# Nanobody design against a HicA family toxin

The target was a bacterial type II toxin-antitoxin system HicA family toxin.

Target sequence: MSKGLPALRARELVRILEKAGFVAWRQKGSHLTMYRASDRRALTVPVHFRKTIPKGTLHAIIKQAGFTSEQFAELMED

Starting nanobody, numbered sequentially like the target: QVQLQESGGGLVQAGGSLRLSCAASGNTVSTYSNGWYRQAPGKEREFVAAITRSGIPQYADSVKGRFTISRDNAKNTVYLQMNSLKPEDTAVYYCASSSFRYWGQGTQVTVSS

Here is the predicted structure of the unmutated complex.
């Protein structure tokens, strides 16, 4: 469990995922599917307007994206 | 505050070419990922092509080899070059920025057989 994960809104996480090469594929309701062709990885982000993503969900998405803790921290800084 | 305006659609015969443009204002196209999506009558909007912030293109399988996405940072514009058009490509084409945060109004592409 990654204690100290930041509170992120969906838009902020989507920006991090875009830096890592994910692109928007489709959106169904409040769920945005993003895809990265380089490793054929898909993931879904809950995109609720102005709400922070629950930290458990954030942790799951970070793991699904294949980020190490160091990679995620570096992407947030940029 | 970001505005996207598509242009370049029209009527073209099968096998022909069109170039769509998505002019952005209020933000810089290099700051976000940008993509093209299309919707035919009675169908859901579907992914066509996207360009990552770093400039790496990605395409739907149905258009790969025929369409080319590009970005001109000086003109703050994203392009979709569409070659070897088929009737199945007929749709309203939308550009989007920042993973669907901003959308254009759409431009009609009609490919006649």
């Amino acid at each position: 469990m990654s204690k100290g994960l930041p509170a992120l809104r969906a838009r902020e996480l989507v920006r991090i995922l875009e830096k890592a090469g994910f692109v928007a594929w489709r959106q169904k309701g409040s769920h945005l599917t993003m895809y990265r062709a380089s490793d054929r990885r898909a993931l879904t982000v809950p995109v609720h307007f102005r709400k922070t993503i629950p930290k458990g969900t954030l942790h799951a998405i970070i793991k699904q994206a294949g980020f190490t803790s160091e990679q995620f921290a570096e992407l947030m800084e940029d | 505050q970001v505005q996207l305006q598509e242009s370049g659609g029209g009527l073209v015969q099968a096998g022909g070419s069109l170039r769509l443009s998505c002019a952005a204002s209020g933000n810089t196209v290099s700051t976000y990922s940008n993509g093209w999506y299309r919707q035919a009558p009675g169908k859901e909007r579907e992914f066509v092509a996207a360009i990552t912030r770093s400039g790496i293109p990605q395409y739907a399988d149905s258009v790969k080899g025929r369409f080319t996405i590009s970005r001109d940072n000086a003109k703050n514009t994203v392009y979709l070059q569409m070659n070897s058009l088929k009737p199945e490509d007929t749709a309203v084409y939308y550009c989007a920025s920042s993973s669907f945060r901003y959308w254009g109004q759409g431009t009609q592409v009609t490919v006649s057989s």

All structures and binding outcomes here are computational predictions, and none comes from an experiment.

## Loop residues facing the target helix

For the R53W/R101F variant, predicted binding deteriorated relative to the starting design. In CDR2, R53 had packed against target E18 and K19, close to the like charges of R15 and K19. In CDR3, R101 had lain against target R11. Aromatic replacements removed these charge conflicts, but the variant could not be placed reliably on the target, so neither replacement could be blamed individually.

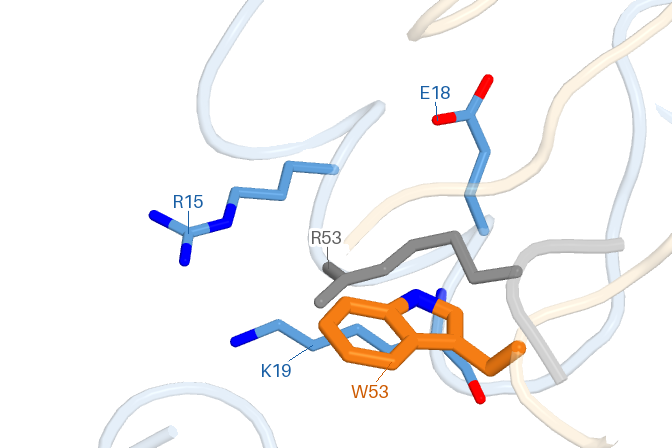
R53W beside target R15, E18 and K19, with the old side chain gray, the new one orange and target residues blue. Each close-up shows one of several predicted models, with close polar atoms joined by dashes; the text goes by what most predictions agree on, which may be fewer bonds.

With R101F/Y102I, the complex was predicted to form far less readily. R101 had touched target R11, whereas its CDR3 neighbour Y102 had made no consistent contact. No dependable binding mode emerged, and the old contacts did not explain a loss this large.

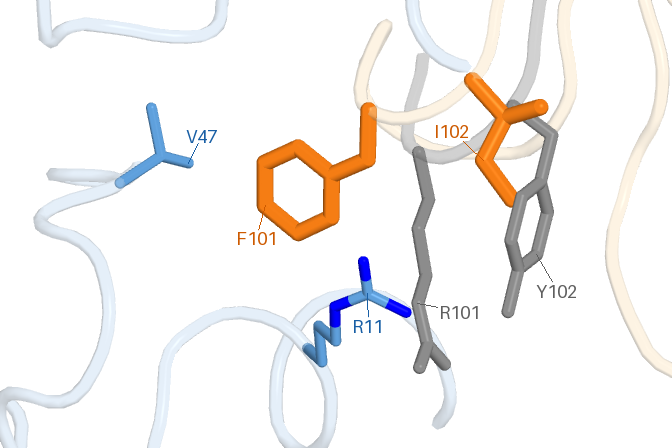
R101F/Y102I with target R11 and V47.

S33H was strongly unfavorable for predicted binding. In CDR1, S33 had packed against target E18 and hydrogen-bonded to it, and with histidine the binder's position became uncertain. Serine offers a hydroxyl in very little space, and an imidazole ring was probably too bulky to take over that role.

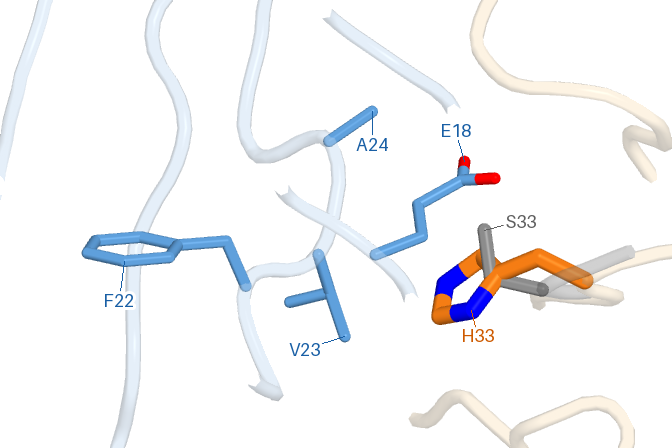
S33H with target E18, F22, V23 and A24.

S33M/R53L was modelled as a sharply affinity-reducing change, with no well-defined complex. Methionine lacked the hydroxyl that S33 offered target E18, while leucine removed the charge of R53 beside target R15 and K19. The result was consistent with a need for serine at binder position 33, although the effects were not separated.

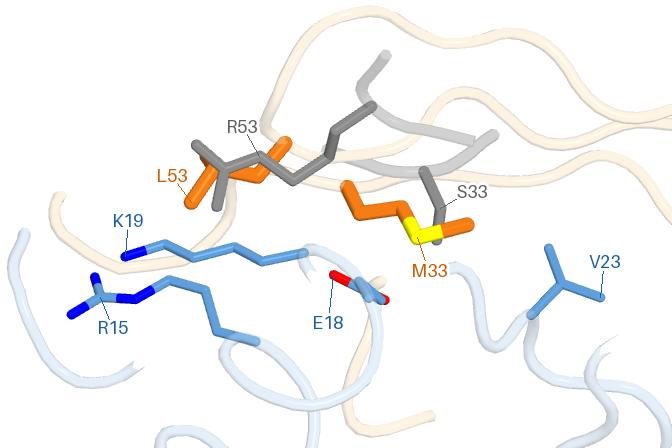
S33M/R53L with target R15, E18, K19 and V23.

## The strand surface and the helix beside it

For the T52R/F100V variant, computed binding deteriorated severely. In CDR2, T52 had rested against G21 in a target loop. In CDR3, F100 had spread across the strand residues A24, W25, R26, Q27 and L32. No reliable arrangement was found for the variant. Valine probably could not cover the surface the ring had covered, but a long, charged arginine beside target G21 may also have interfered.

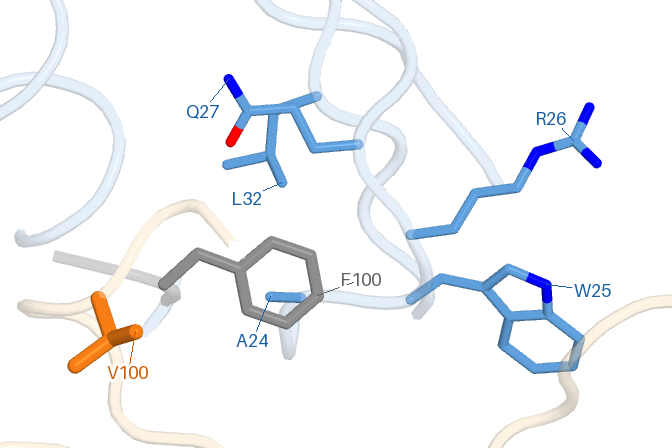
F100V with target A24, W25, R26, Q27 and L32.

After S99A, the complex was expected to form more readily. This CDR3 serine had hydrogen-bonded to target E18 through both side chain and backbone, and alanine kept only the backbone bond. Meanwhile, binder S33 gained a backbone hydrogen bond to E18, and binder R101 took the place of R53 as the like charge near target R15. The hydroxyl was evidently dispensable, and removing it may have let the loops settle better around E18. S99A became the best design so far.

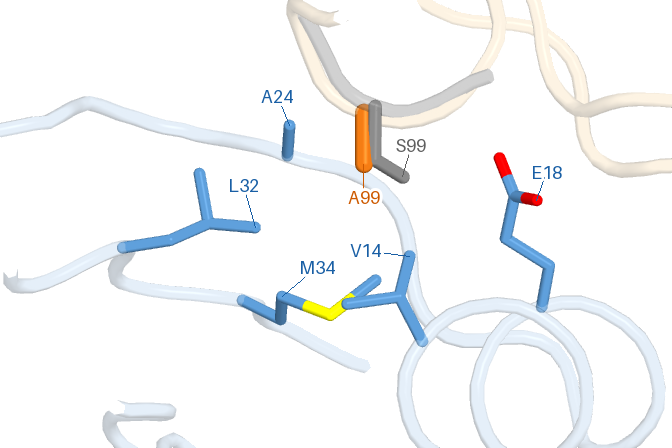
S99A with target V14, E18, A24, L32 and M34.

R101V was unfavorable for modelled binding compared with the S99A design. Arginine had lain against target R11, near the positive charges of both R11 and R15. Valine touched target F49 instead, and binder S33 lost its backbone hydrogen bond to E18. Neither valine nor the earlier phenylalanine variants had helped, which suggested that arginine's long, flexible chain was worth more here than its charge cost.

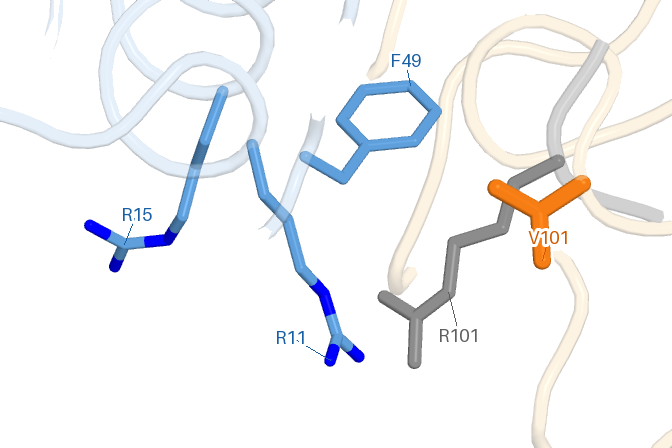
R101V with target R11, R15 and F49.

## Main-chain contacts along the helix

R53Y/S98G was predicted to enhance affinity. R53 had packed on target E18 and K19 despite sharing the charge of K19, whereas neutral tyrosine lay against R15 and K19. In CDR3, S98 had only grazed target E18, and glycine formed a backbone hydrogen bond to R11.

Elsewhere, binder T31 gained a backbone hydrogen bond to target R15, A99 exchanged its backbone bond to E18 for packing, and R101 no longer lay near R15. A salt bridge from binder E44 to target R26 was lost. Less repulsion and a more flexible loop could both have contributed. The pair was carried forward with S99A as the best design so far.

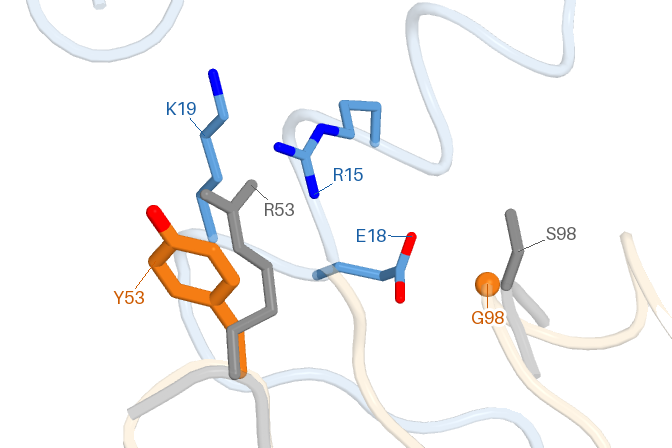
R53Y/S98G with target R15, E18 and K19.

For the S33D/G98R variant, binding probably deteriorated greatly, and the complex was left unresolved. S33 had packed on and hydrogen-bonded to target E18, and the G98 backbone had bonded to R11. Aspartate would put a negative charge beside that glutamate, while arginine would add bulk and positive charge near target R11. Either could have disrupted the fit.

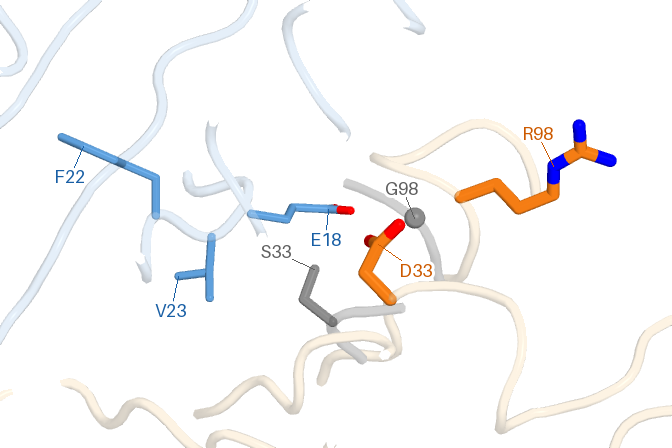
S33D/G98R with target E18, F22 and V23.

With T31S/S54A, the complex was computed to form about as readily as before. At CDR1 position 31, serine kept threonine's backbone hydrogen bond to target R15, a contact that did not involve the missing methyl group. At CDR2 position 54, neither residue touched the target consistently. The replacements were not kept.

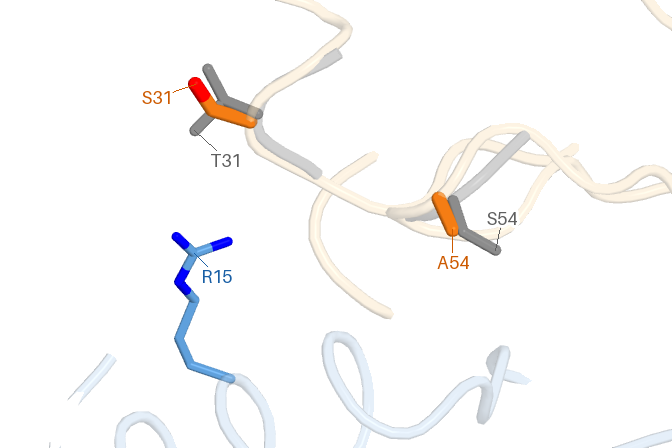
T31S/S54A with target R15.

## Aromatic packing on helix and strands

Y53N/F100V was highly unfavorable for predicted binding and gave no trustworthy model of the complex. Asparagine offered less nonpolar surface than the tyrosine that had lain on target R15 and K19. Valine again replaced the ring covering target A24 through Q27 and L32. Both variants containing F100V had fared very poorly, which pointed to the ring's importance, though it was never replaced alone.

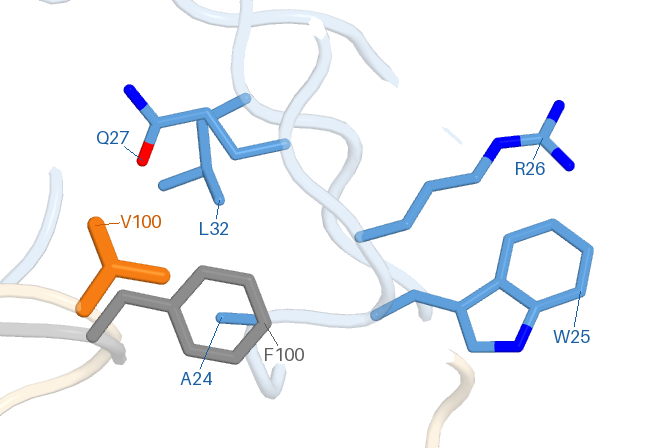
F100V with target A24, W25, R26, Q27 and L32.

## CDR1 and CDR3 around target E18

G98T was modelled as a strongly affinity-reducing change. Glycine's backbone hydrogen bond to target R11 disappeared, and threonine made no lasting contact. Binder S33 also lost its backbone bond to E18, and A99 stopped packing there. This single replacement suggested that a branched side chain at position 98 disturbed the loop and the contacts around it.

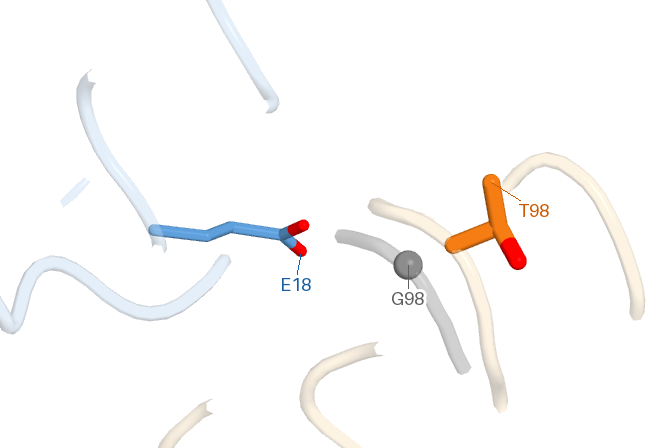
G98T with target E18.

For the T31N/G98K variant, expected binding deteriorated steeply. T31 and G98 had made backbone hydrogen bonds to target R15 and R11, respectively, and the variant had no clear position on the target. Lysine may have crowded the loop or been repelled by those arginines, but a contribution from asparagine could not be excluded.

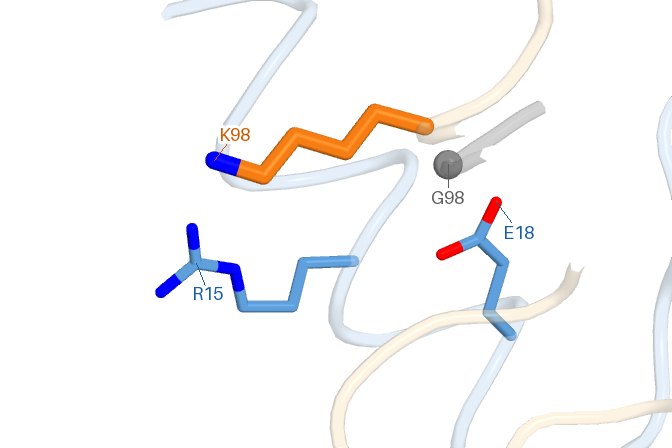
G98K with target R15 and E18.

With T31I/G98R, the complex was predicted to form less readily. Isoleucine preserved the backbone hydrogen bond to target R15, and binder Y32 gained packing there. R98, however, lost glycine's bond to target R11 and only brushed E18, while A99 lost its packing on E18. Arginine could therefore be accommodated at position 98, but it formed no salt bridge and was the likelier cause of the decline.

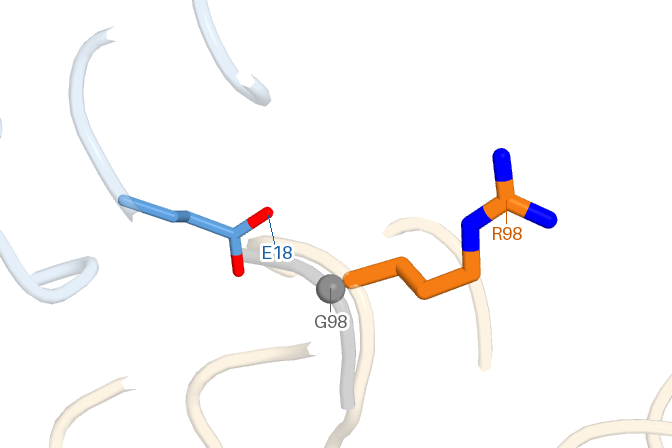
G98R with target E18.

Y32R/Y53I was favorable for computed binding. In CDR1, Y32 had scarcely reached target R15 and E18. Arginine formed a salt bridge with E18 and packed against R15, despite their shared charge. At binder position 53, isoleucine packed on target E18 and K19, where tyrosine had lain on R15 and K19. Binder T31 lost its backbone bond to R15. The salt bridge was a plausible source of the gain, although isoleucine may have helped too. With both replacements, this became the best design so far.

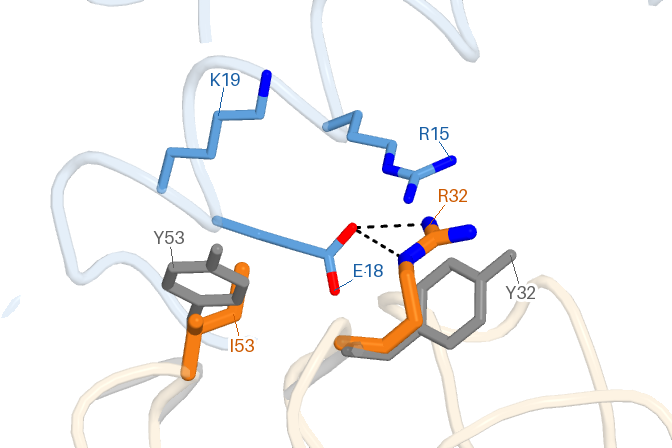
Y32R/Y53I with target R15, E18 and K19.

G98V/A99I was predicted to reduce affinity greatly, and no convincing complex was obtained. By then, G98 only skimmed target V14 and E18, while A99 packed on E18. Adjacent branched side chains probably crowded the helix or restricted the loop, in keeping with the earlier G98T result.

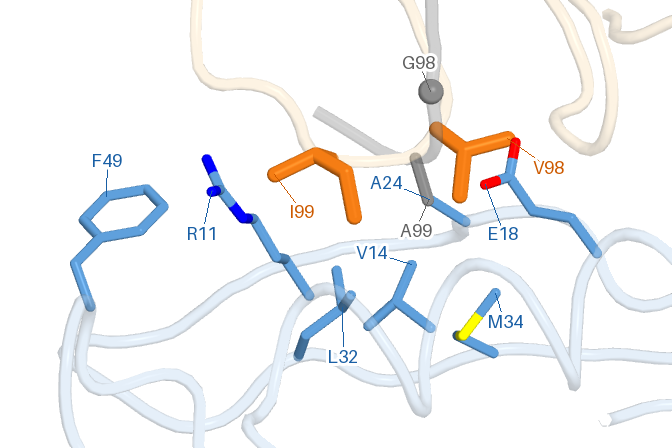
G98V/A99I laid onto the earlier design's pose, with target R11, V14, E18, A24, L32, M34 and F49.

## What the predictions favored

The best design overall carried Y32R/R53I/S98G/S99A. Its predicted binding was far better than that of the start, and its interface was modelled with confidence.

Final sequence: QVQLQESGGGLVQAGGSLRLSCAASGNTVSTRSNGWYRQAPGKEREFVAAITISGIPQYADSVKGRFTISRDNAKNTVYLQMNSLKPEDTAVYYCASGAFRYWGQGTQVTVSS

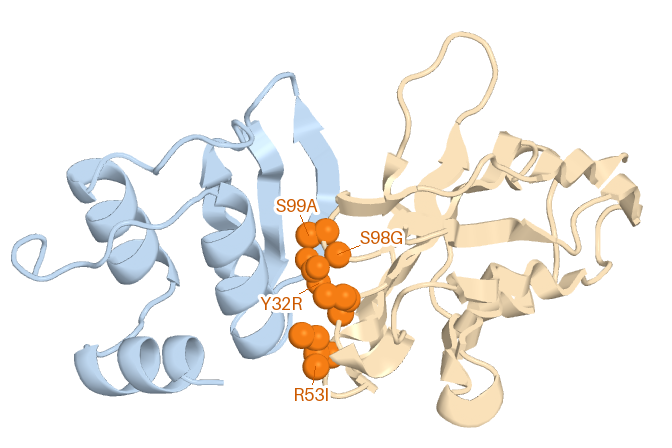
The final complex, with the target pale blue, the binder pale orange and side chains that differ from the start as orange spheres.

On the helix, the predictions favored surrounding target E18 with a hydrogen-bonding serine at binder position 33, a salt-bridging arginine at 32 and a small alanine at 99. The better designs had glycine at 98 and an uncharged side chain with ample packing surface at 53, tyrosine or isoleucine, against target K19.

On the strands, the predictions favored keeping the broad aromatic ring of binder F100 over target A24 through Q27 and L32. In the framework, Y37 hydrogen-bonded to the target A24 backbone and F47 packed on W25. In CDR2, A50 and T52 covered target V23, T52 also met G21, and Q58 lay against Y35 and A37. Of these supporting residues, only T52 was varied.

The predictions argued against bulky or acidic residues at binder position 33, branched or long side chains at 98, and a smaller residue at 100. They also argued against removing an arginine merely because it lay near a like charge: binder R101 remained beside target R11, and every variant that replaced it fared worse.